# Fitting a minibinder to a MarR family regulator

A protein surface that mixes exposed prolines, small hydroxyl groups and charged side chains poses an awkward chemical problem. A binder has to cover the nonpolar parts without leaving polar groups cut off from both water and a partner. That was the task for this 74-residue minibinder, whose target was a MarR family transcriptional regulator from Actinomycetes.

Target sequence: MVGMNGQPTQMEIDDPLRLDRQVCFALAVANRAVLAVYRPLLEPMGLTHPQYLVMLALWGSAPMSVKEIAEAIQLDSPTLSPLLKRLHSAGLITRQRDPRDERNLVIDLTEQGRALRKQAEAIPPAVVQRLGVSLADLEELHTVLTRVNQAARRSVLTEPEPAPDSPPTALAERDHTEGARP

Starting binder: GLSIEEQYERFRELGLEDVLEDLLRRPGMDPEEAFKEWYPDLDEDDPEAVRIARRRLEFAIRFAERIREYRRRR

This is the structural model for those sequences.
Amino acid sequence: MVGMNGQPTQMEIDDPLRLDRQVCFALAVANRAVLAVYRPLLEPMGLTHPQYLVMLALWGSAPMSVKEIAEAIQLDSPTLSPLLKRLHSAGLITRQRDPRDERNLVIDLTEQGRALRKQAEAIPPAVVQRLGVSLADLEELHTVLTRVNQAARRSVLTEPEPAPDSPPTALAERDHTEGARP
Amino acid sequence: GLSIEEQYERFRELGLEDVLEDLLRRPGMDPEEAFKEWYPDLDEDDPEAVRIARRRLEFAIRFAERIREYRRRR
């Protein structure tokens, strides 16, 4: 009979510290995997994935301030600045100071940047095809992720915001484990 | 510690590959000039954003030196 209470598998899998049950690990793995699917699709367009997110925001709502773009794609200004410089050098966007507030940089699309949208229309269906999961599964995932993201954002806003001393991507090898000794 | 390949990939995912490649092409570039070139749109009244950007640039400068050393041995 399996176990003393007749329910062996339920008790054996209730370890709260199993790695394969950790949501944070699943999110990190899924992010890396999905980004790898995007890369070969974006490369012919001359875009990295973060640059593609900037372009998605602009195709939807240009002209936008830098602050509005940062909020729309959930990146901080220090991360966004080099992305905008590269897109400008590529001839896809313009950058102008707002005459009403010189501290505010306004980003708009060039004709080339607008024209690139037509190529981008092929990206979402190509990603779906390469992933091989149903559209219904992707929609459900998006719904759950949206709910989780809103809950996480609410939690951070009700406490003092912890400044990210390290880059969010661990660009530096400096974290508290850098000083660990055997 | 991240391998050189893993750390390079993280720069790429953040869209910072161009900053890193620029630093590789121009060794010895003045860090203040690099900061002004790559972060012209930061709000100077937001000292936290400036601090973060300068720290990230410092890391990129040091990582560029690691890459150059690695390539020299090969």

Nothing here was measured; all structures and outcomes came from a structure prediction model. A script chose the substitutions, and each variant was built on and compared with the baseline, the best design up to that point.

## Variant 1

Per the model, binding moved upward from the starting design after Arg10 to Ile, Gly15 to Phe and Pro40 to Val.

Gly15, in a binder loop, had only grazed the target, whereas Phe15 rested against target Pro50, Leu75, Thr79 and Leu83. An aromatic ring plausibly suited this largely nonpolar patch, though its effect was not isolated. In helix 1, Ile10 met target Leu171, while loop residue 40 stayed peripheral. The binder shifted, and its Glu37 lost a salt bridge to target Lys85. This became the baseline.

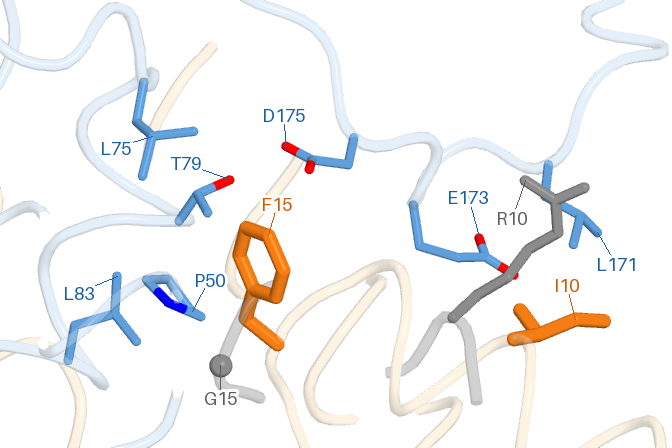
Gly15 to Phe and Arg10 to Ile, with old side chains gray, new ones orange, and target residues, including Pro50, Leu75 and Leu171, blue. Each close-up shows one of several predicted models, with close polar atoms joined by dashes; some don't hold up in repeat predictions, and the text doesn't count them.

## Variant 2

Asp41 to His, Leu42 to Ala, Arg56 to Lys and Phe59 to Tyr, when placed in the baseline, shifted predicted binding very unfavorably.

The model could not place this binder reliably. Previously, loop residue Asp41 had touched target Leu84 and Leu105, and its neighbor Leu42 had covered target Ser77 and Pro78. In helix 4, Phe59 had met target Glu173, while Arg56 made a salt bridge to target Asp76 and a hydrogen bond to target Thr79. Lysine keeps the charge but may not serve both partners as arginine's broad tip can. The baseline stayed.

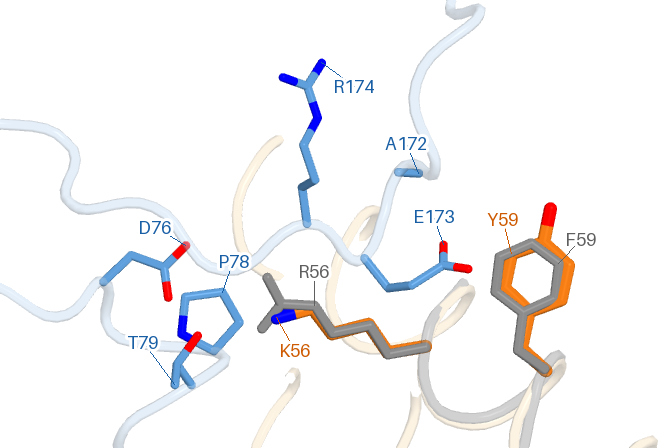
Arg56 to Lys and Phe59 to Tyr, laid onto the earlier pose beside target Asp76, Thr79 and Glu173.

## Variant 3

So here was the deal with Gln7 to Ser, Leu42 to Val and Glu48 to Arg: the variant was predicted to bind about the same.

The shorter Val42 kept target Pro78 but let go of Ser77. As the pose shifted, binder Asp41 reached target Val66 and gained a backbone hydrogen bond to target Ser81, which binder Tyr39 no longer touched. Gains and losses may have cancelled. Binder positions 7 and 48 made no lasting contact, and nothing was carried forward.

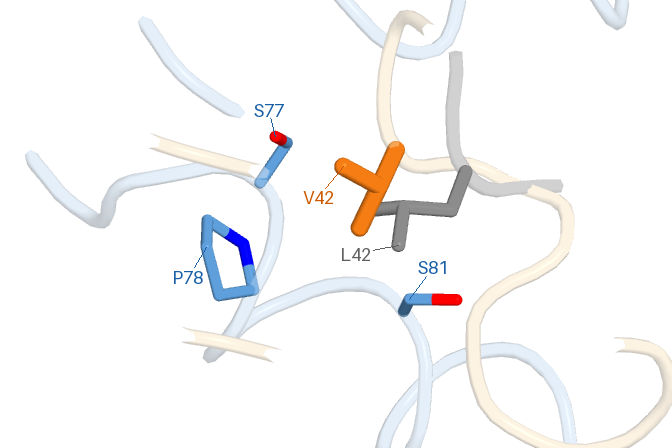
Leu42 to Val beside target Ser77, Pro78 and Ser81.

## Variant 4

As a result of Leu16 to Met, Lys36 to Arg, Leu42 to Val and Glu48 to Arg, predicted affinity was gained.

Val42 now leaned on target Ser77 alone, and binder Asp41 and Tyr39 traded contacts as in variant 3. The other substitutions, in helices 2, 3 and 4, had no steady partner on the target, so the contacts did not explain why this combination fared better. All four were kept.

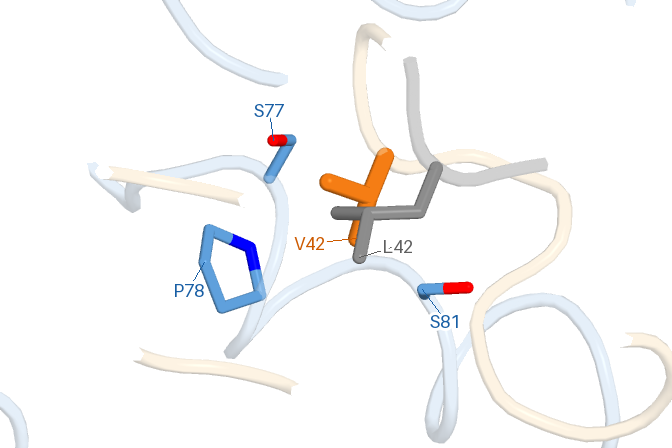
Leu42 to Val with target Ser77, Pro78 and Ser81.

## Variant 5

After Asp30 to Ser, Val40 to Glu and Val42 to Leu, modelled binding moved downward from the baseline.

Glu40 formed a salt bridge with target Arg95, and Leu42 regained target Pro78; loop position 30 stayed out of contact. However, the binder shifted, and its residues 38, 40 and 41 lost their backbone hydrogen bonds to target Ser81. The new charge pair apparently did not make up for them. The variant was dropped.

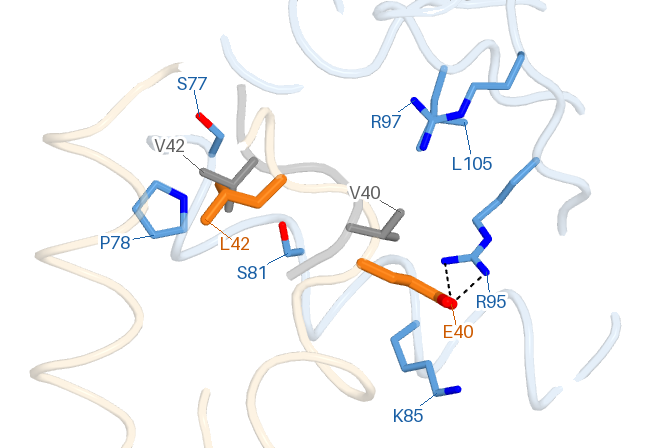
Val40 to Glu and Val42 to Leu near target Pro78, Ser81 and Arg95.

## Variant 6

Placed in the baseline, Phe15 to Leu, Val40 to Pro and Val42 to Leu shifted computed binding unfavorably.

Leu15 still reached target Pro50 and Thr79. In the altered pose, Pro40 made a backbone hydrogen bond to target Arg97 instead of Ser81. Binder Asp41 lost its backbone bond to target Ser81, its contact with Leu84 and its salt bridge to Arg95. Disturbing this loop again looked costly, and the baseline held.

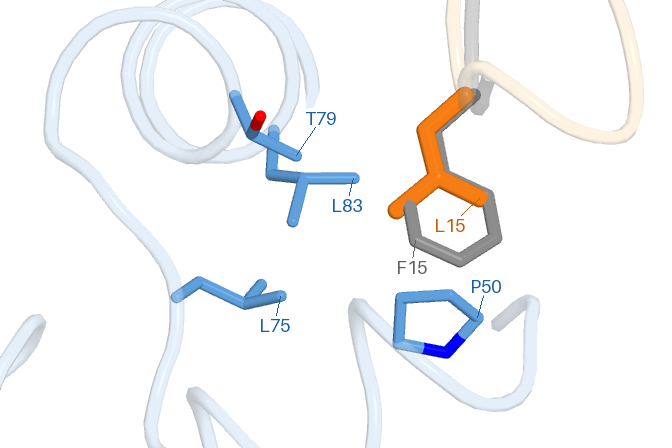
Phe15 to Leu among target Pro50, Leu75, Thr79 and Leu83.

## Variant 7

Here was the story with Trp38 to Tyr, Val40 to Pro and Arg48 to Glu: the variant was expected to bind far worse.

No dependable pose emerged. Trp38, in helix 3, had lain against target Pro82 and Lys85, and both it and binder Val40 had made backbone hydrogen bonds to target Ser81. A smaller ring and a constrained proline may have undone that fit. Binder Arg48 had no steady contact to lose. None was kept.

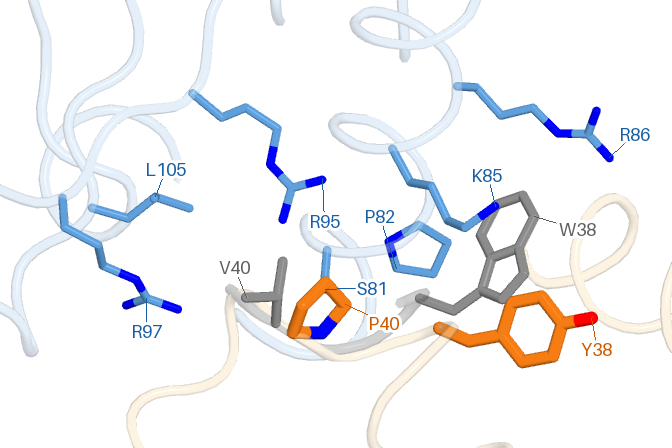
Trp38 to Tyr and Val40 to Pro near target Ser81, Pro82, Lys85 and Arg95.

## Variant 8

With Phe11 to Ile, Glu58 to Arg and Tyr70 to Glu, predicted affinity was gained.

These positions, in helices 1 and 4, held no steady target contact before or after. The pose adjusted and brought binder Ala53 against target Pro78. The benefit was presumably indirect, and the contacts left its source unclear. This became the baseline.

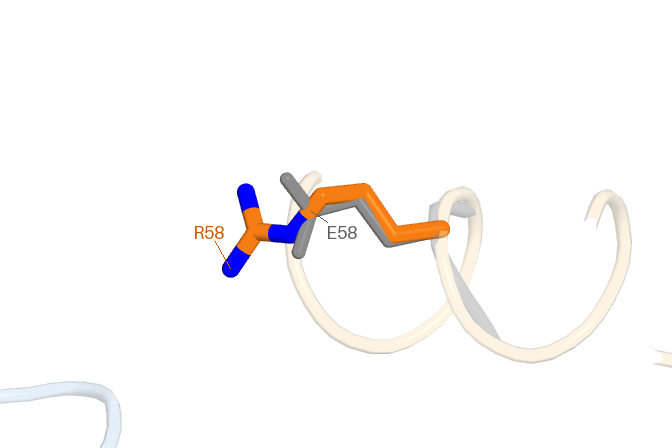
Glu58 to Arg, with the old binder laid onto the new pose and no target residue close enough to draw.

## Variant 9

Per the model, Glu37 to Gln, Tyr39 to Leu, Asp45 to Tyr and Arg56 to Asn moved binding sharply downward.

The complex became uncertain. Binder Glu37 had only brushed target Lys85, but loop residue Tyr39 had covered target Pro78 and Pro82, a natural pairing of aromatic and proline rings. Binder Asp45 and Arg56 had formed salt bridges with target Arg103 and Asp76, respectively, which neutral replacements cannot do. Any of these losses could have mattered. The baseline stayed.

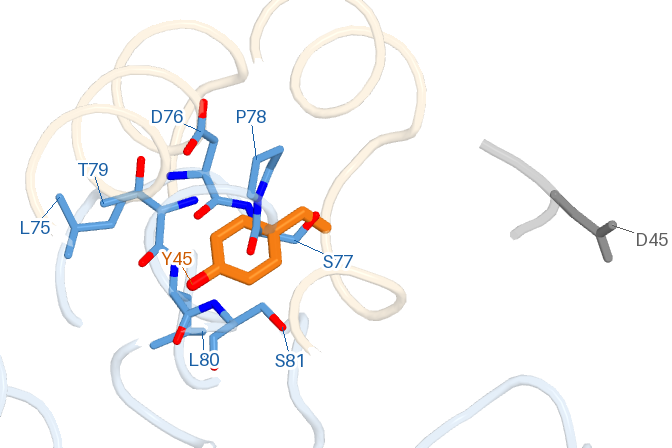
Asp45 to Tyr, laid onto the earlier pose, with target residues Leu75 through Ser81.

## Variant 10

Asp18 to Lys, Asp45 to Asn and Ala49 to Val, when placed in the baseline, shifted predicted binding very unfavorably.

The model settled on no trustworthy arrangement. Asp18, in helix 2, had paired with target Arg86, which lysine would probably repel. Asn45 lacked the charge to pair with target Arg103, and Val49, in helix 4, may have crowded target Pro78 where alanine had fitted. The variant was discarded.

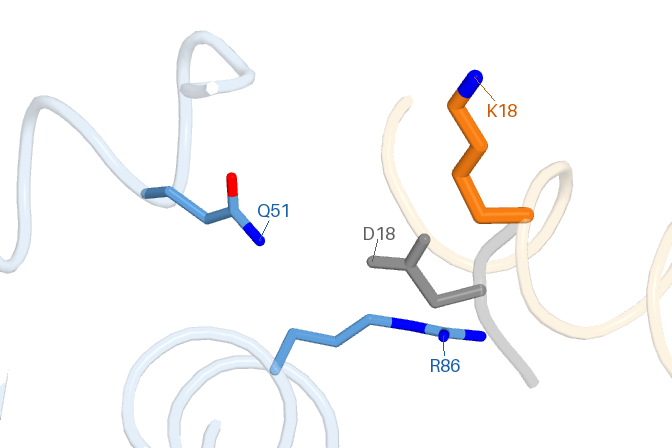
Asp18 to Lys beside target Gln51 and Arg86.

## Variant 11

So here was the deal with Phe15 to Gly, Met29 to Lys and Arg48 to Glu: predicted binding was worse.

Without its ring, binder position 15 merely skimmed the nonpolar patch. Binder Arg48 had by now formed a salt bridge with target Glu173, and Glu48 lost it, although binder Arg55 took up that partner. Binder Arg12 also came near the like-charged target Arg39, while loop position 29 stayed uninvolved. Lost packing was a plausible contributor. The baseline was unchanged.

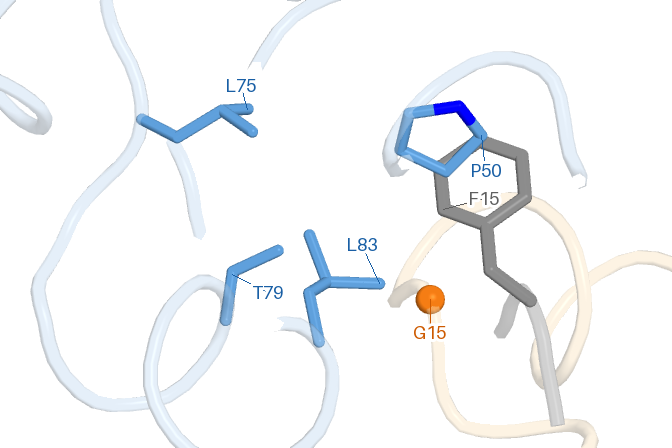
Phe15 to Gly beside target Pro50, Leu75, Thr79 and Leu83.

## Variant 12

As a result of Glu37 to Asp, Tyr39 to Met and Val42 to Tyr, much predicted affinity was lost.

There was no reliable pose to inspect. Binder Glu37 had been marginal, but Met39 removed the ring that covered target Pro78 and Pro82. Tyr42 may also have been too bulky for valine's place against target Ser77 and Pro78. Nothing was carried forward.

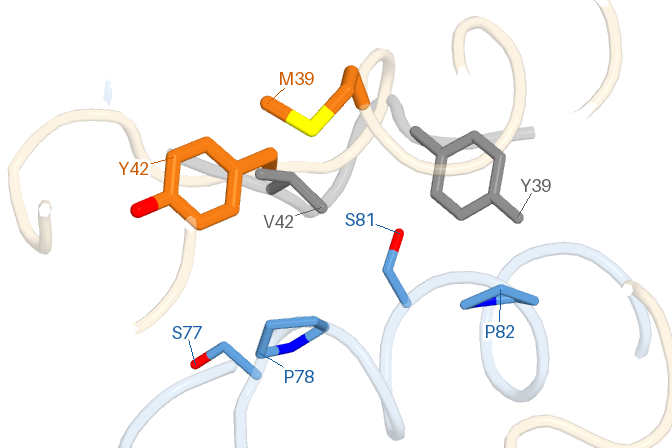
Val42 to Tyr and Tyr39 to Met near target Ser77, Pro78, Ser81 and Pro82.

## Variant 13

After Asp18 to Pro, Val19 to Leu and Ala53 to Ser, modelled binding moved far below the baseline.

In a shifted pose, Pro18 still touched target Arg86 but formed no salt bridge, and proline may also have strained helix 2. Leu19 lost valine's contact with target Pro82, while the more polar Ser53, in helix 4, scarcely reached target Pro78. The baseline held.

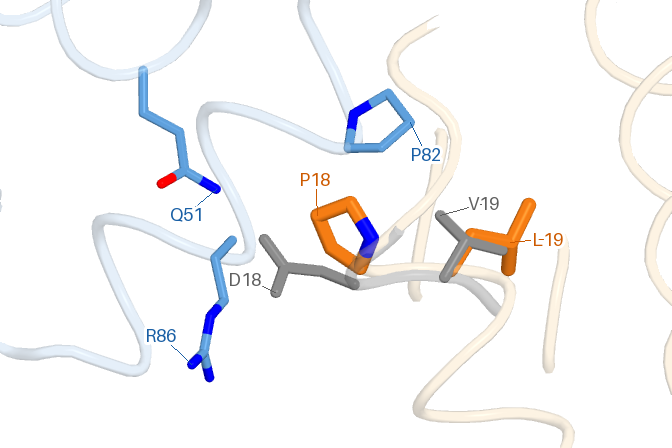
Asp18 to Pro and Val19 to Leu, with the old binder laid onto the new pose, near target Gln51, Pro82 and Arg86.

## Variant 14

Introducing Phe15 to Leu, Trp38 to Val, Asp45 to Tyr and Arg48 to Met shifted computed binding very unfavorably.

The binder could not be positioned with confidence. It had given up aromatic rings facing target Pro50 and Pro82, along with charges paired to target Arg103 and Glu173, so no single cause could be picked out. The variant was dropped.

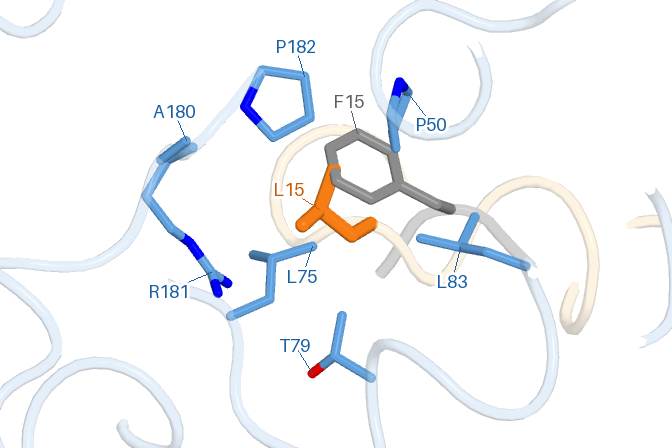
Phe15 to Leu with target residues including Pro50, Leu75, Thr79 and Leu83.

## Variant 15

Here was the story with Leu14 to Ser, Phe15 to Tyr, Arg51 to Tyr and Arg55 to Trp: the variant was predicted to bind worse.

Helix 4 gained contacts toward the target's C-terminus: Tyr51 met target Pro167, and Trp55 met target Leu171, Ala172, Asp175 and His176. Tyr15 exchanged target Leu75 for Leu83, and Ser14 lost a faint contact with target Thr79. As the pose moved, binder Ala53 left target Pro78 and binder Arg56 lost its salt bridge to target Asp76. The added surface apparently did not compensate, and the baseline stayed.

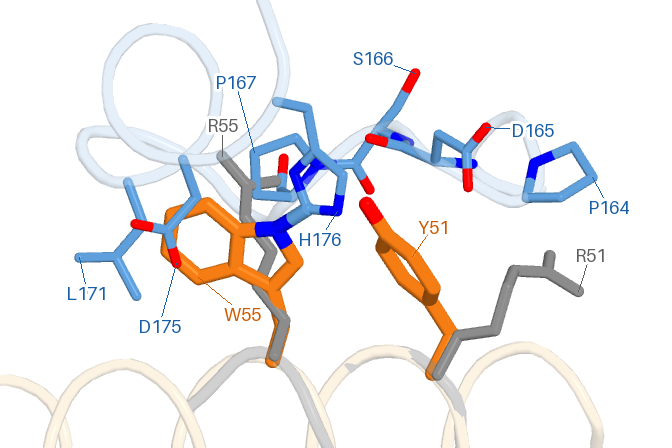
Arg55 to Trp and Arg51 to Tyr, with the old binder laid onto the new pose, near target Pro167, Leu171, Asp175 and His176.

## What this target wants

The best design was variant 8, which included the substitutions of variants 1 and 4. It was predicted to bind far better than the start, with a confidently modelled interface.

Final binder: GLSIEEQYEIIRELFMEDVLEDLLRRPGMDPEEAFREWYVDVDEDDPRAVRIARRRLRFAIRFAERIREERRRR

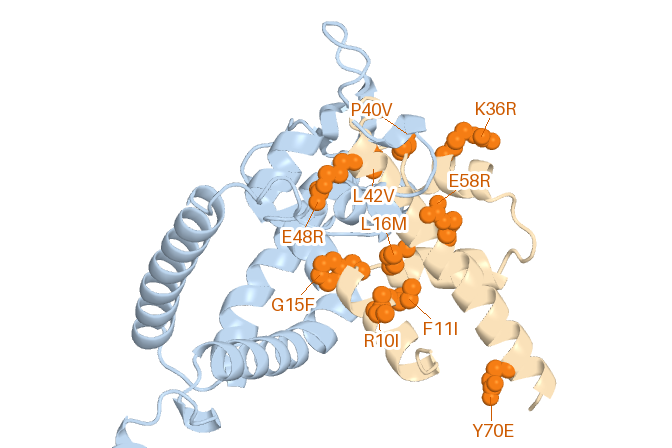
The final complex, with the target pale blue, the binder pale orange and side chains that differ from the start as orange spheres.

Because substitutions came in groups, preferences at single positions remained inferences. The predictions favored aromatic cover for the target's nonpolar spots: binder Phe15 against target Pro50 and Leu75, and binder Trp38 and Tyr39 over the helix bearing target Pro78 and Pro82. Aliphatic side chains at binder Val19, Val42, Ala49, Ile52 and Ala53 completed the packing around that helix.

Around this core, they favored complementary charges: binder Asp18, Asp41 and Asp45 with target Arg86, Arg95 and Arg103, and binder Arg48 and Arg56 with target Glu173 and Asp76, respectively. They also favored a loop, with valines at 40 and 42, that let binder Trp38 and Asp41 hydrogen bond to target Ser81.

The predictions disfavored combinations that removed those rings, neutralized or reversed the paired charges, or gained new contacts at the expense of the established ones around target Asp76, Pro78 and Ser81.